# Side-chain substitutions in a minibinder against a SnoaL-like protein

The target is a SnoaL-like domain-containing protein from Bacteroidota. Its binding site combines one face of a helix with neighbouring strands and a loop.

Target sequence: MADKAALKELIDEVAMLADKRDVHAQVQLFTENAISDTYAEGNLILGLKGRTAMEAAFTNFLKNIDTVYHFNGQQQFTINGDNATGTSYCMITLIGMENGKKMKTSIGAVYQDDYVYENNHWLIAKRTGDFQWQEKREVGH

The starting design is a helical minibinder of 87 residues: MDAVKRADDAVDAGLTAAQLRKRIREVKDMIASSKRQAARFRKLLAGFKGPARRDSAPYMVLKFMEKFVPALKRRLVRLKAHLKAAQ

The two are predicted to dock like this:
């Protein structure tokens, strides 16, 4: 039933849908009442519960971003029946215009996720994201 | 504009009264939590000085909330209208 390869495919699909800006499809990879918390600089910068909240917030986030690019890296999963946990690394690149300048933000993120298997799919029940470092530079300078 | 608005309206209009009540509670909760978080980060920003303030996480959160809360309030009005029509 549980498969580490299927969990890898799940987290990669979340990232690909985010990069395609298909937020509606992206939130369907979470459970209906999933928790999504994001931290940066020791602060909870975004705390969300449920697909409705995530879709609204992710859509609002993208309004000021021209390019979003996720590159997933190291991952580790622990599977126990229809439940799993995991740690995954992600490099996130955001490109957008700020004060007439094209700016690139690079983020080193680590996700701590809880997964559940239901209806022949793994879904994310809880995602805690920690934006551990970031750097912003003007593109081409 | 019209295509995006009609898609949102079609989804909300297709919900039962019970589903609309649930969605209204969710949006109200999001407005309340967003206002609390904005207040928290406004307080944090009061302690920031100099040019790095605009690059800080609290500043980014406040700019996000300046757009998010009004969007949620507009959706709440629309959801209430759909609930009235469904009853």
């Amino acid at each position: 039933m549980a498969d580490k390869a299927a969990l890898k495919e799940l987290i990669d699909e979340v990232a690909m849908l985010a990069d395609k800006r298909d937020v509606h499809a992206q939130v369907q990879l979470f459970t209906e009442n999933a928790i999504s918390d994001t931290y940066a600089e020791g602060n909870l910068i975004l705390g969300l519960k449920g697909r409705t909240a995530m879709e609204a917030a992710f859509t609002n986030f993208l309004k000021n971003i021209d390019t979003v690019y996720h590159f997933n890296g190291q991952q580790q999963f622990t599977i126990n029946g229809d439940n799993a946990t995991g740690t995954s690394y992600c490099m996130i690149t955001l490109i957008g215009m700020e004060n007439g300048k094209k700016m690139k933000t690079s983020i080193g993120a680590v996700y701590q996720d809880d997964y559940v298997y239901e209806n022949n799919h793994w879904l994310i029940a809880k995602r805690t994201g920690d934006f551990q470092w970031q750097e912003k530079r003007e593109v081409g300078h | 504009m019209d295509a995006v608005k009609r898609a949102d309206d079609a989804v909300d209009a297709g919900l039962t009264a019970a589903q609309l009540r649930k969605r209204i509670r969710e949006v109200k909760d999001m407005i309340a939590s967003s206002k609390r978080q904005a207040a928290r980060f406004r307080k944090l920003l009061a302690g920031f000085k100099g040019p790095a303030r605009r690059d800080s996480a609290p500043y980014m959160v406040l700019k996000f909330m300046e757009k998010f809360v009004p969007a949620l309030k507009r959706r709440l009005v629309r959801l209430k209208a759909h609930l009235k029509a469904a009853q």

On the target, the helical face runs from Thr52 to Asn64. Beside it lie loop residue Glu41 and strand residues including Asn43 to Gly47, Phe131, Gln134 and Lys136.

All structures and binding effects here are computed, not measured. Each variant is compared with its parent, the best design so far.

## 1. Met60Tyr

Binder Met60, in helix 4, only grazes target Gln134. With tyrosine there, predicted binding is reduced, and methionine stays. The variant cannot be placed reliably on the target, so its contacts are unknown. A rigid ring may fit less easily than a flexible chain.

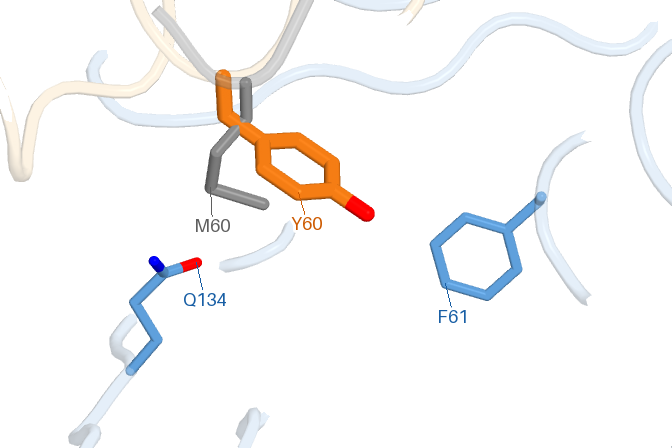
Met60Tyr near target Phe61 and Gln134, with the old side chain gray, the new one orange and target residues blue. These views use one predicted model apiece and draw its polar contacts as dashes; the text follows the consensus of the predictions, so the two can differ.

## 2. Arg53Tyr

Arg53, in binder helix 3, has no persistent contact with the target. The tyrosine variant scores level with the parent and is set aside. Tyrosine finds no partner either, which probably explains why exchanging a charge for a ring matters so little.

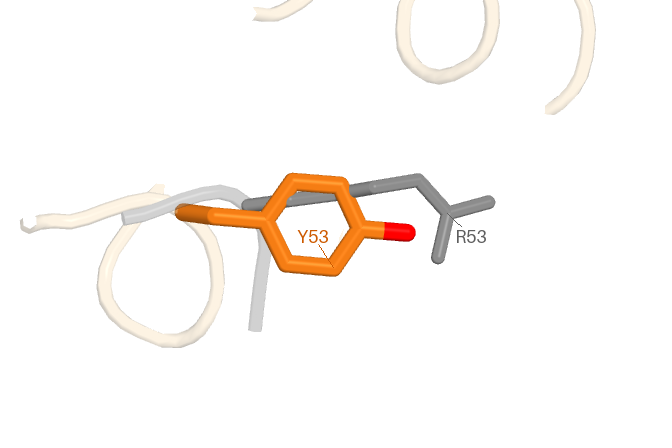
Arg53Tyr, with no target residue near enough to show.

## 3. Lys67Tyr

Binder Lys67, in helix 4, hydrogen-bonds to target Asn64. The tyrosine variant is predicted to bind worse, so lysine remains. No dependable model of the complex emerges, but tyrosine may be unable to reproduce a polar contact made by lysine's long, flexible arm.

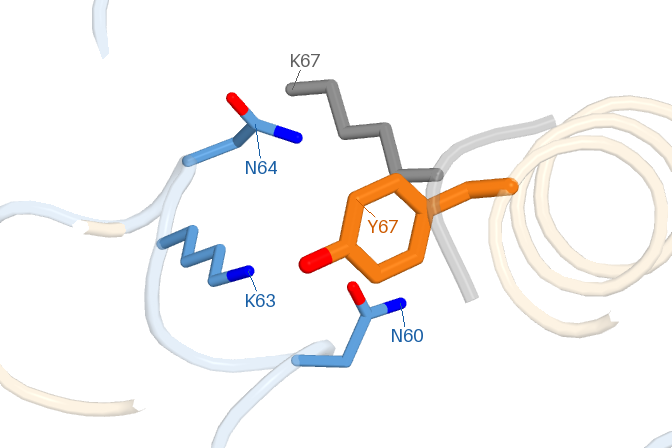
Lys67Tyr laid onto the parent's pose, beside target Asn60, Lys63 and Asn64.

## 4. Phe48Arg

Phe48 sits in a binder loop and makes no lasting target contact. Replacing it with arginine greatly improves predicted binding, and this variant becomes the parent.

Arg48 forms a salt bridge with target Glu41. Nearby, binder Pro58 now rests against Glu41, and binder Asp55 gains a backbone hydrogen bond to target Gln134 and contact with Lys136. Binder Arg23 loses its hydrogen bond to target Thr52, while binder Phe64 loses contact with target Leu46 and a backbone hydrogen bond to Asn60. The new charge pair likely anchors this end of the binder, outweighing those losses.

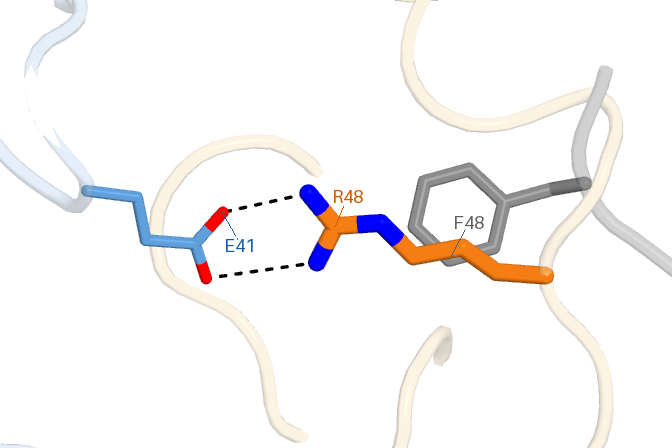
Phe48Arg beside target Glu41.

## 5. Phe41Val

In the parent, Phe41 of binder helix 2 lies against target Ile45. The valine variant scores far above the parent and replaces it.

Val41 still touches Ile45. Binder Gln37 gains contact with target Gly47, including a hydrogen bond to its backbone, and binder Met30 reaches target Thr52, although binder Val4 leaves target Thr59. Removing the bulky ring plausibly lets helix 2 settle better against the strand while keeping its hydrophobic contact.

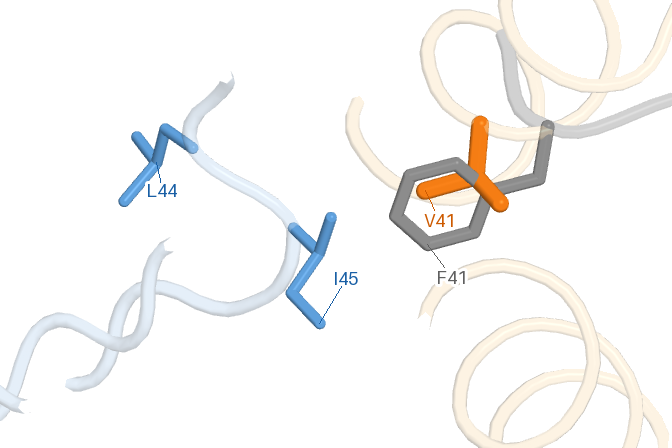
Phe41Val beside target Leu44 and Ile45.

## 6. Val41Leu

This substitution lengthens binder Val41, which contacts target Ile45, by one carbon. Predicted binding is essentially unchanged, and the parent keeps valine. Leucine also meets Ile45, and binder Val61 picks up target Leu46. The position seems to accept either branched aliphatic residue more readily than phenylalanine.

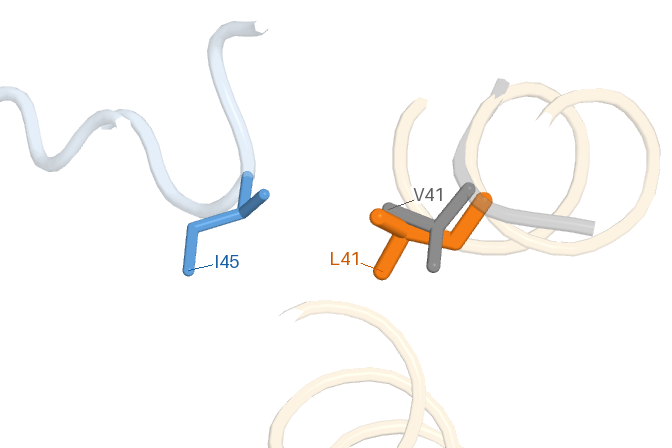
Val41Leu next to target Ile45.

## 7. Asp55Asn

Asp55, in binder helix 3, hydrogen-bonds through its backbone to target Gln134 and leans on Lys136. Asparagine scores about the same and is not adopted here. Both contacts persist, suggesting that neither needs the negative charge. Elsewhere, binder Lys67 gains contact with target Asn64, and binder Val4 loses target Asn60.

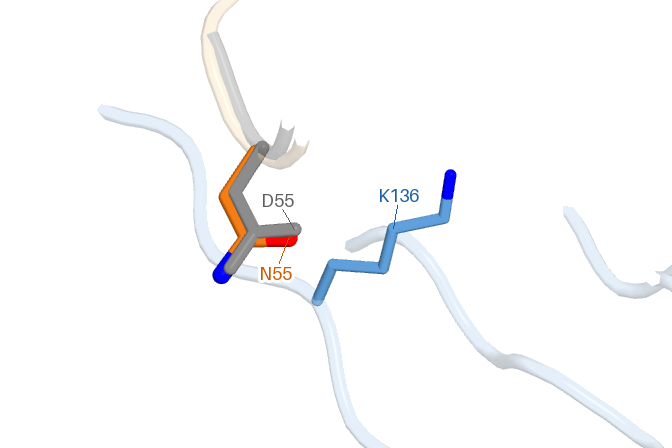
Asp55Asn next to target Lys136.

## 8. Val11Lys

Val11, in binder helix 1, only brushes target His24 and Glu55. Lysine leaves predicted binding about where it was, so valine stays. Lys11 lies against Glu55 and forms a salt bridge with it. At the rim of the interface, that attraction may only just repay the cost of shedding water and ordering a flexible side chain.

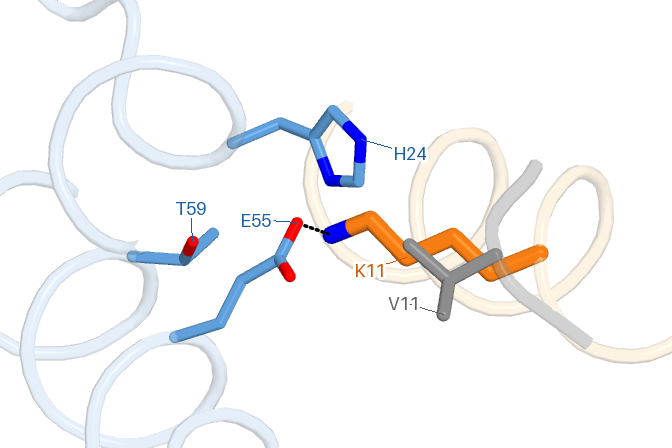
Val11Lys with target His24, Glu55 and Thr59.

## 9. Ala7Thr

Binder Ala7, also in helix 1, makes marginal contact with target Thr59. The threonine variant is predicted to bind about as well as the parent, which is retained. Thr7 has no consistent partner. Binder Val4 loses target Asn60 and Lys63, binder Ser56 loses its backbone hydrogen bond to target Gln134, and binder Lys67 gains contact with target Asn64. These shifts do not readily explain the even result.

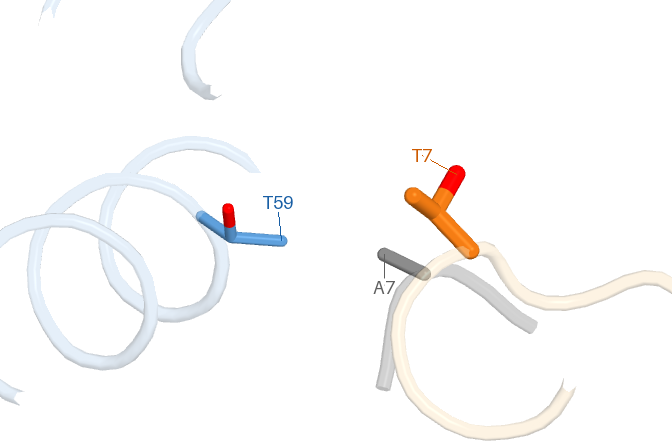
Ala7Thr near target Thr59.

## 10. Ala57Arg

Binder Ala57, in helix 4, lightly touches target Ala40, Ile45, Phe131 and Gln134. With arginine, the variant scores below the parent and is dropped.

Arg57 nevertheless contacts target Ala40, Phe131, Trp133 and Gln134, forms a salt bridge with Glu41, and hydrogen-bonds to the backbone of Phe131 and Gln132. Meanwhile, binder Asp55 loses target Lys136, binder Ser56 loses its bond to Gln134, and binder Val4 shifts from target Asn60 to Thr59. Fitting a large charged group here probably displaces its neighbours at a cost the new contacts cannot cover.

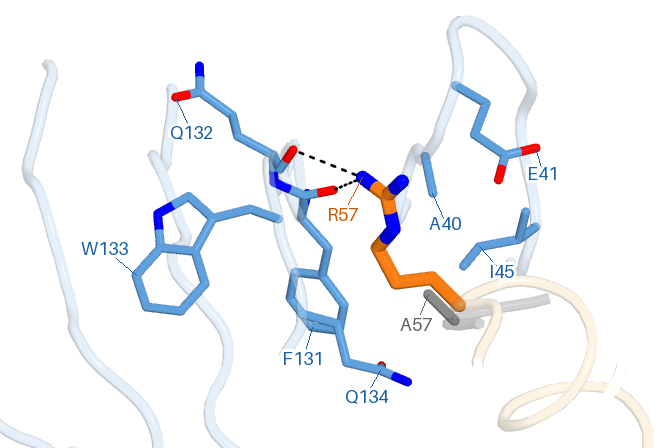
Ala57Arg among target Ala40, Glu41, Ile45 and Phe131 to Gln134.

## 11. Lys5Glu, Val41Leu and Asp55Asn

Binder Lys5, in helix 1, has no stable target contact. Binder Val41 touches target Ile45, and binder Asp55 meets target Gln134 and Lys136. With all three substituted, predicted binding is improved, and the variant becomes the parent.

Glu5 also lacks a partner, while Leu41 and Asn55 keep their predecessors' contacts. Binder Val4 moves from target Asn60 to Thr59, and binder Met60 loses target Phe131. Val41Leu and Asp55Asn are each neutral alone, and Lys5Glu is untested alone, so the gain could reflect either that charge reversal or the combination. The contacts do not settle the question.

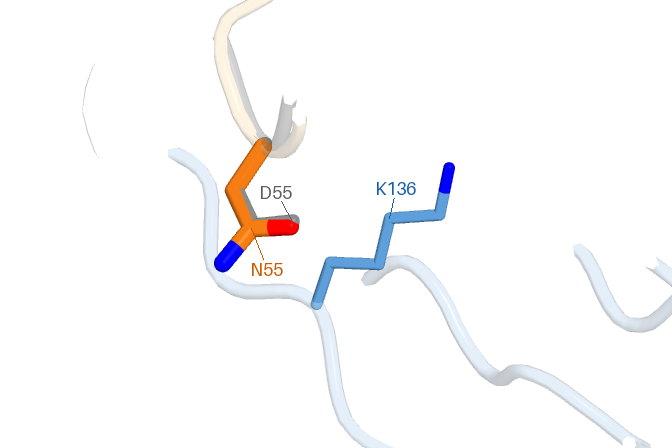
Asp55Asn, one of the three substitutions, beside target Lys136.

## 12. Gly47Pro, Arg48Lys and Pro58Gln

In the binder loop, Gly47 has no regular partner and Arg48 pairs with target Glu41. Binder Pro58, in helix 4, rests on target Glu41 and Ile45. The triple variant scores on a par with the parent and is not carried forward.

Pro47 makes no lasting contact, Lys48 preserves the salt bridge, and Gln58 hydrogen-bonds to Glu41 while still touching Ile45. Either positive residue may therefore serve at position 48, although opposing effects could be hidden in the combination.

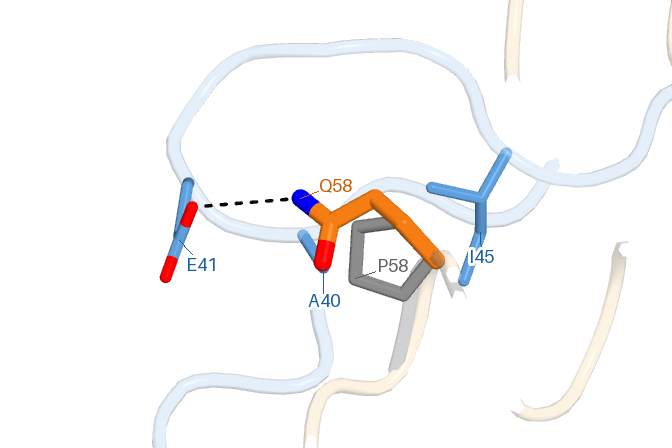
Pro58Gln, one of the three substitutions, with target Ala40, Glu41 and Ile45.

## 13. Leu44Phe

Binder Leu44, in helix 2, sits against target Asn43. Predicted binding is effectively unchanged with phenylalanine, so leucine remains. The ring reaches target Glu41 as well as Asn43. Binder Gln37 gains contact with target Ile45 and trades its hydrogen bond to the backbone of target Gly47 for bonds to the backbone of target Leu44 and Ile45. The two arrangements appear roughly equivalent.

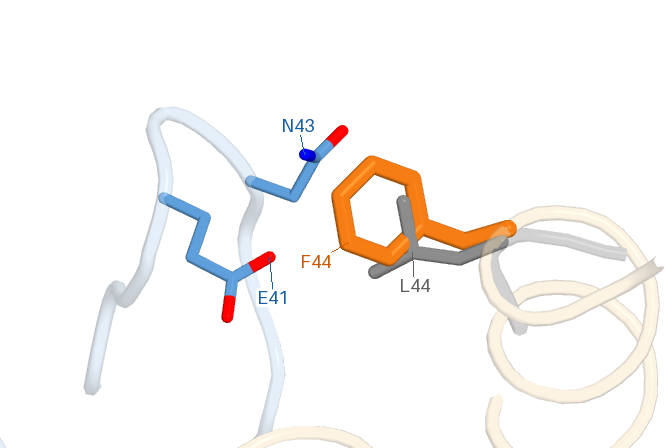
Leu44Phe beside target Glu41 and Asn43.

## 14. Val11Glu

In this parent, binder Val11 makes no sustained target contact. The glutamate variant scores much like the parent and is set aside. Glu11 finds no partner, though binder Lys22 gains a salt bridge with target Glu32. Since both charges are tolerated, position 11 probably contributes little.

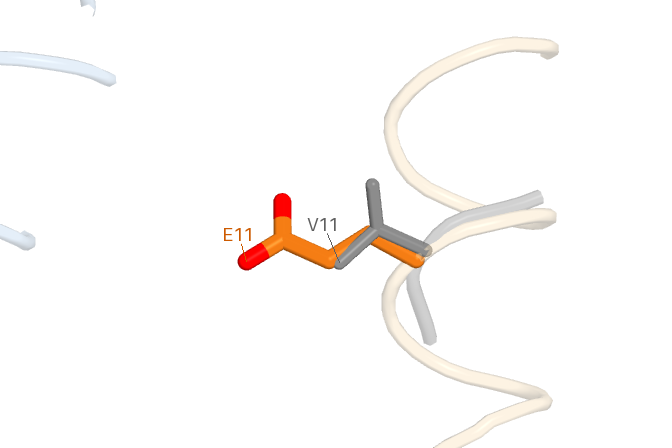
Val11Glu, with no target residue close enough to draw.

## 15. Phe68Tyr

Phe68, in binder helix 4, covers target Ala56, Ala57 and Asn60. Tyrosine is predicted to bind about equally well, and phenylalanine stays. Tyr68 keeps those contacts and adds a hydrogen bond to the backbone of target Ala57, while binder Met30 loses target Ala56. The shared ring likely does most of the work, with the new bond merely replacing one to water.

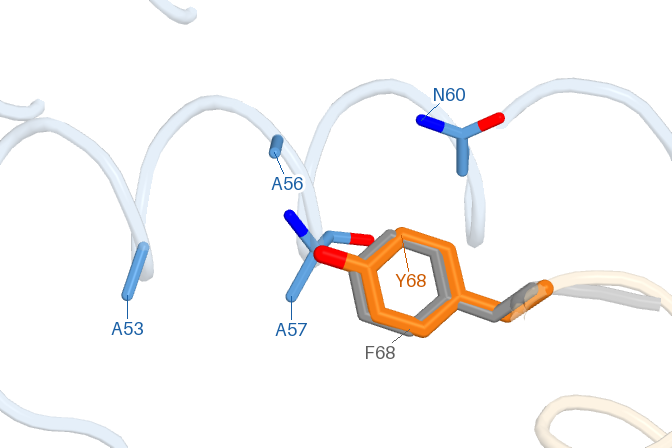
Phe68Tyr with target Ala53, Ala56, Ala57 and Asn60.

## 16. Ala71Ser

Binder Ala71, in helix 4, skims target Asn60 and Lys63. Serine leaves predicted binding essentially unchanged and is not kept. It touches the same residues just as lightly, so its hydroxyl apparently adds little.

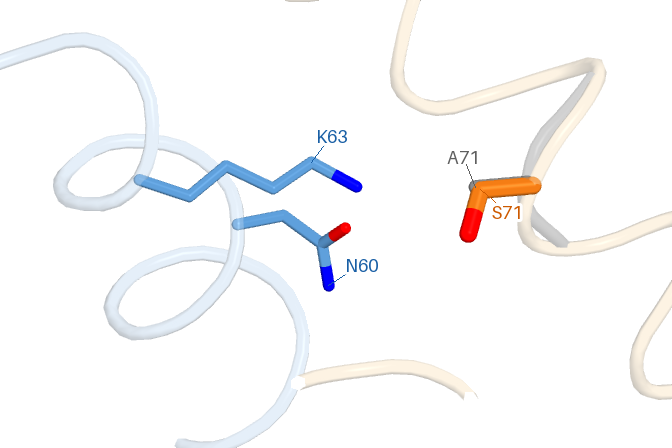
Ala71Ser near target Asn60 and Lys63.

## What this target wants from a binder

The best design is variant 11, which carries Lys5Glu, Phe41Leu, Phe48Arg and Asp55Asn relative to the start. It is predicted to bind far better than the starting design, and its interface is modelled with confidence.

Final sequence: MDAVERADDAVDAGLTAAQLRKRIREVKDMIASSKRQAARLRKLLAGRKGPARRNSAPYMVLKFMEKFVPALKRRLVRLKAHLKAAQ

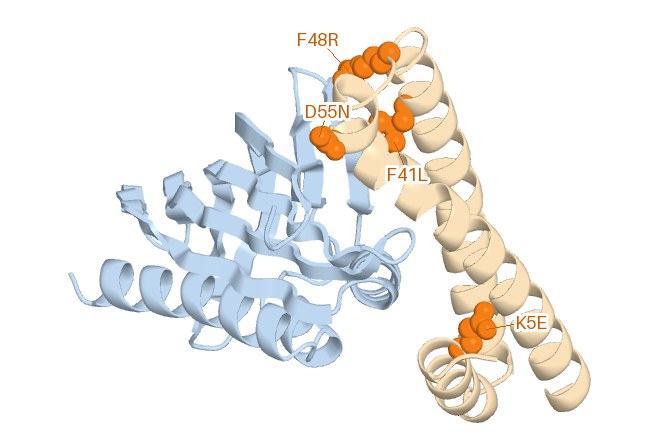
The final complex, with the target pale blue, the binder pale orange and side chains that differ from the start as orange spheres.

The predictions most clearly favor a positive side chain at binder position 48, paired with target Glu41, and a branched aliphatic one at position 41, against target Ile45. Arginine has the best support at 48, while valine and leucine score alike at 41. Phenylalanine is disfavored at both.

In the rest of the modelled interface, binder Met30, Phe64 and Phe68 supply hydrophobic surface to the target helix, and binder Glu26 hydrogen-bonds to target Thr52. Binder Gln37 bonds to a strand backbone, while the backbone at binder positions 55 and 56 engages target Gln134. Of these positions, only 55 and 68 are varied: the first accepts aspartate or asparagine, the second phenylalanine or tyrosine. Binder Glu5 has support only alongside Leu41 and Asn55.

The predictions also favor keeping the binder's small Ala57 and flexible Met60 and Lys67, avoiding arginine at 57 and tyrosine at 60 or 67. The substitutions tried at positions 7, 11, 44, 53 and 71 make little difference. Added contacts alone do not ensure better predicted binding, especially when they disturb neighbouring ones.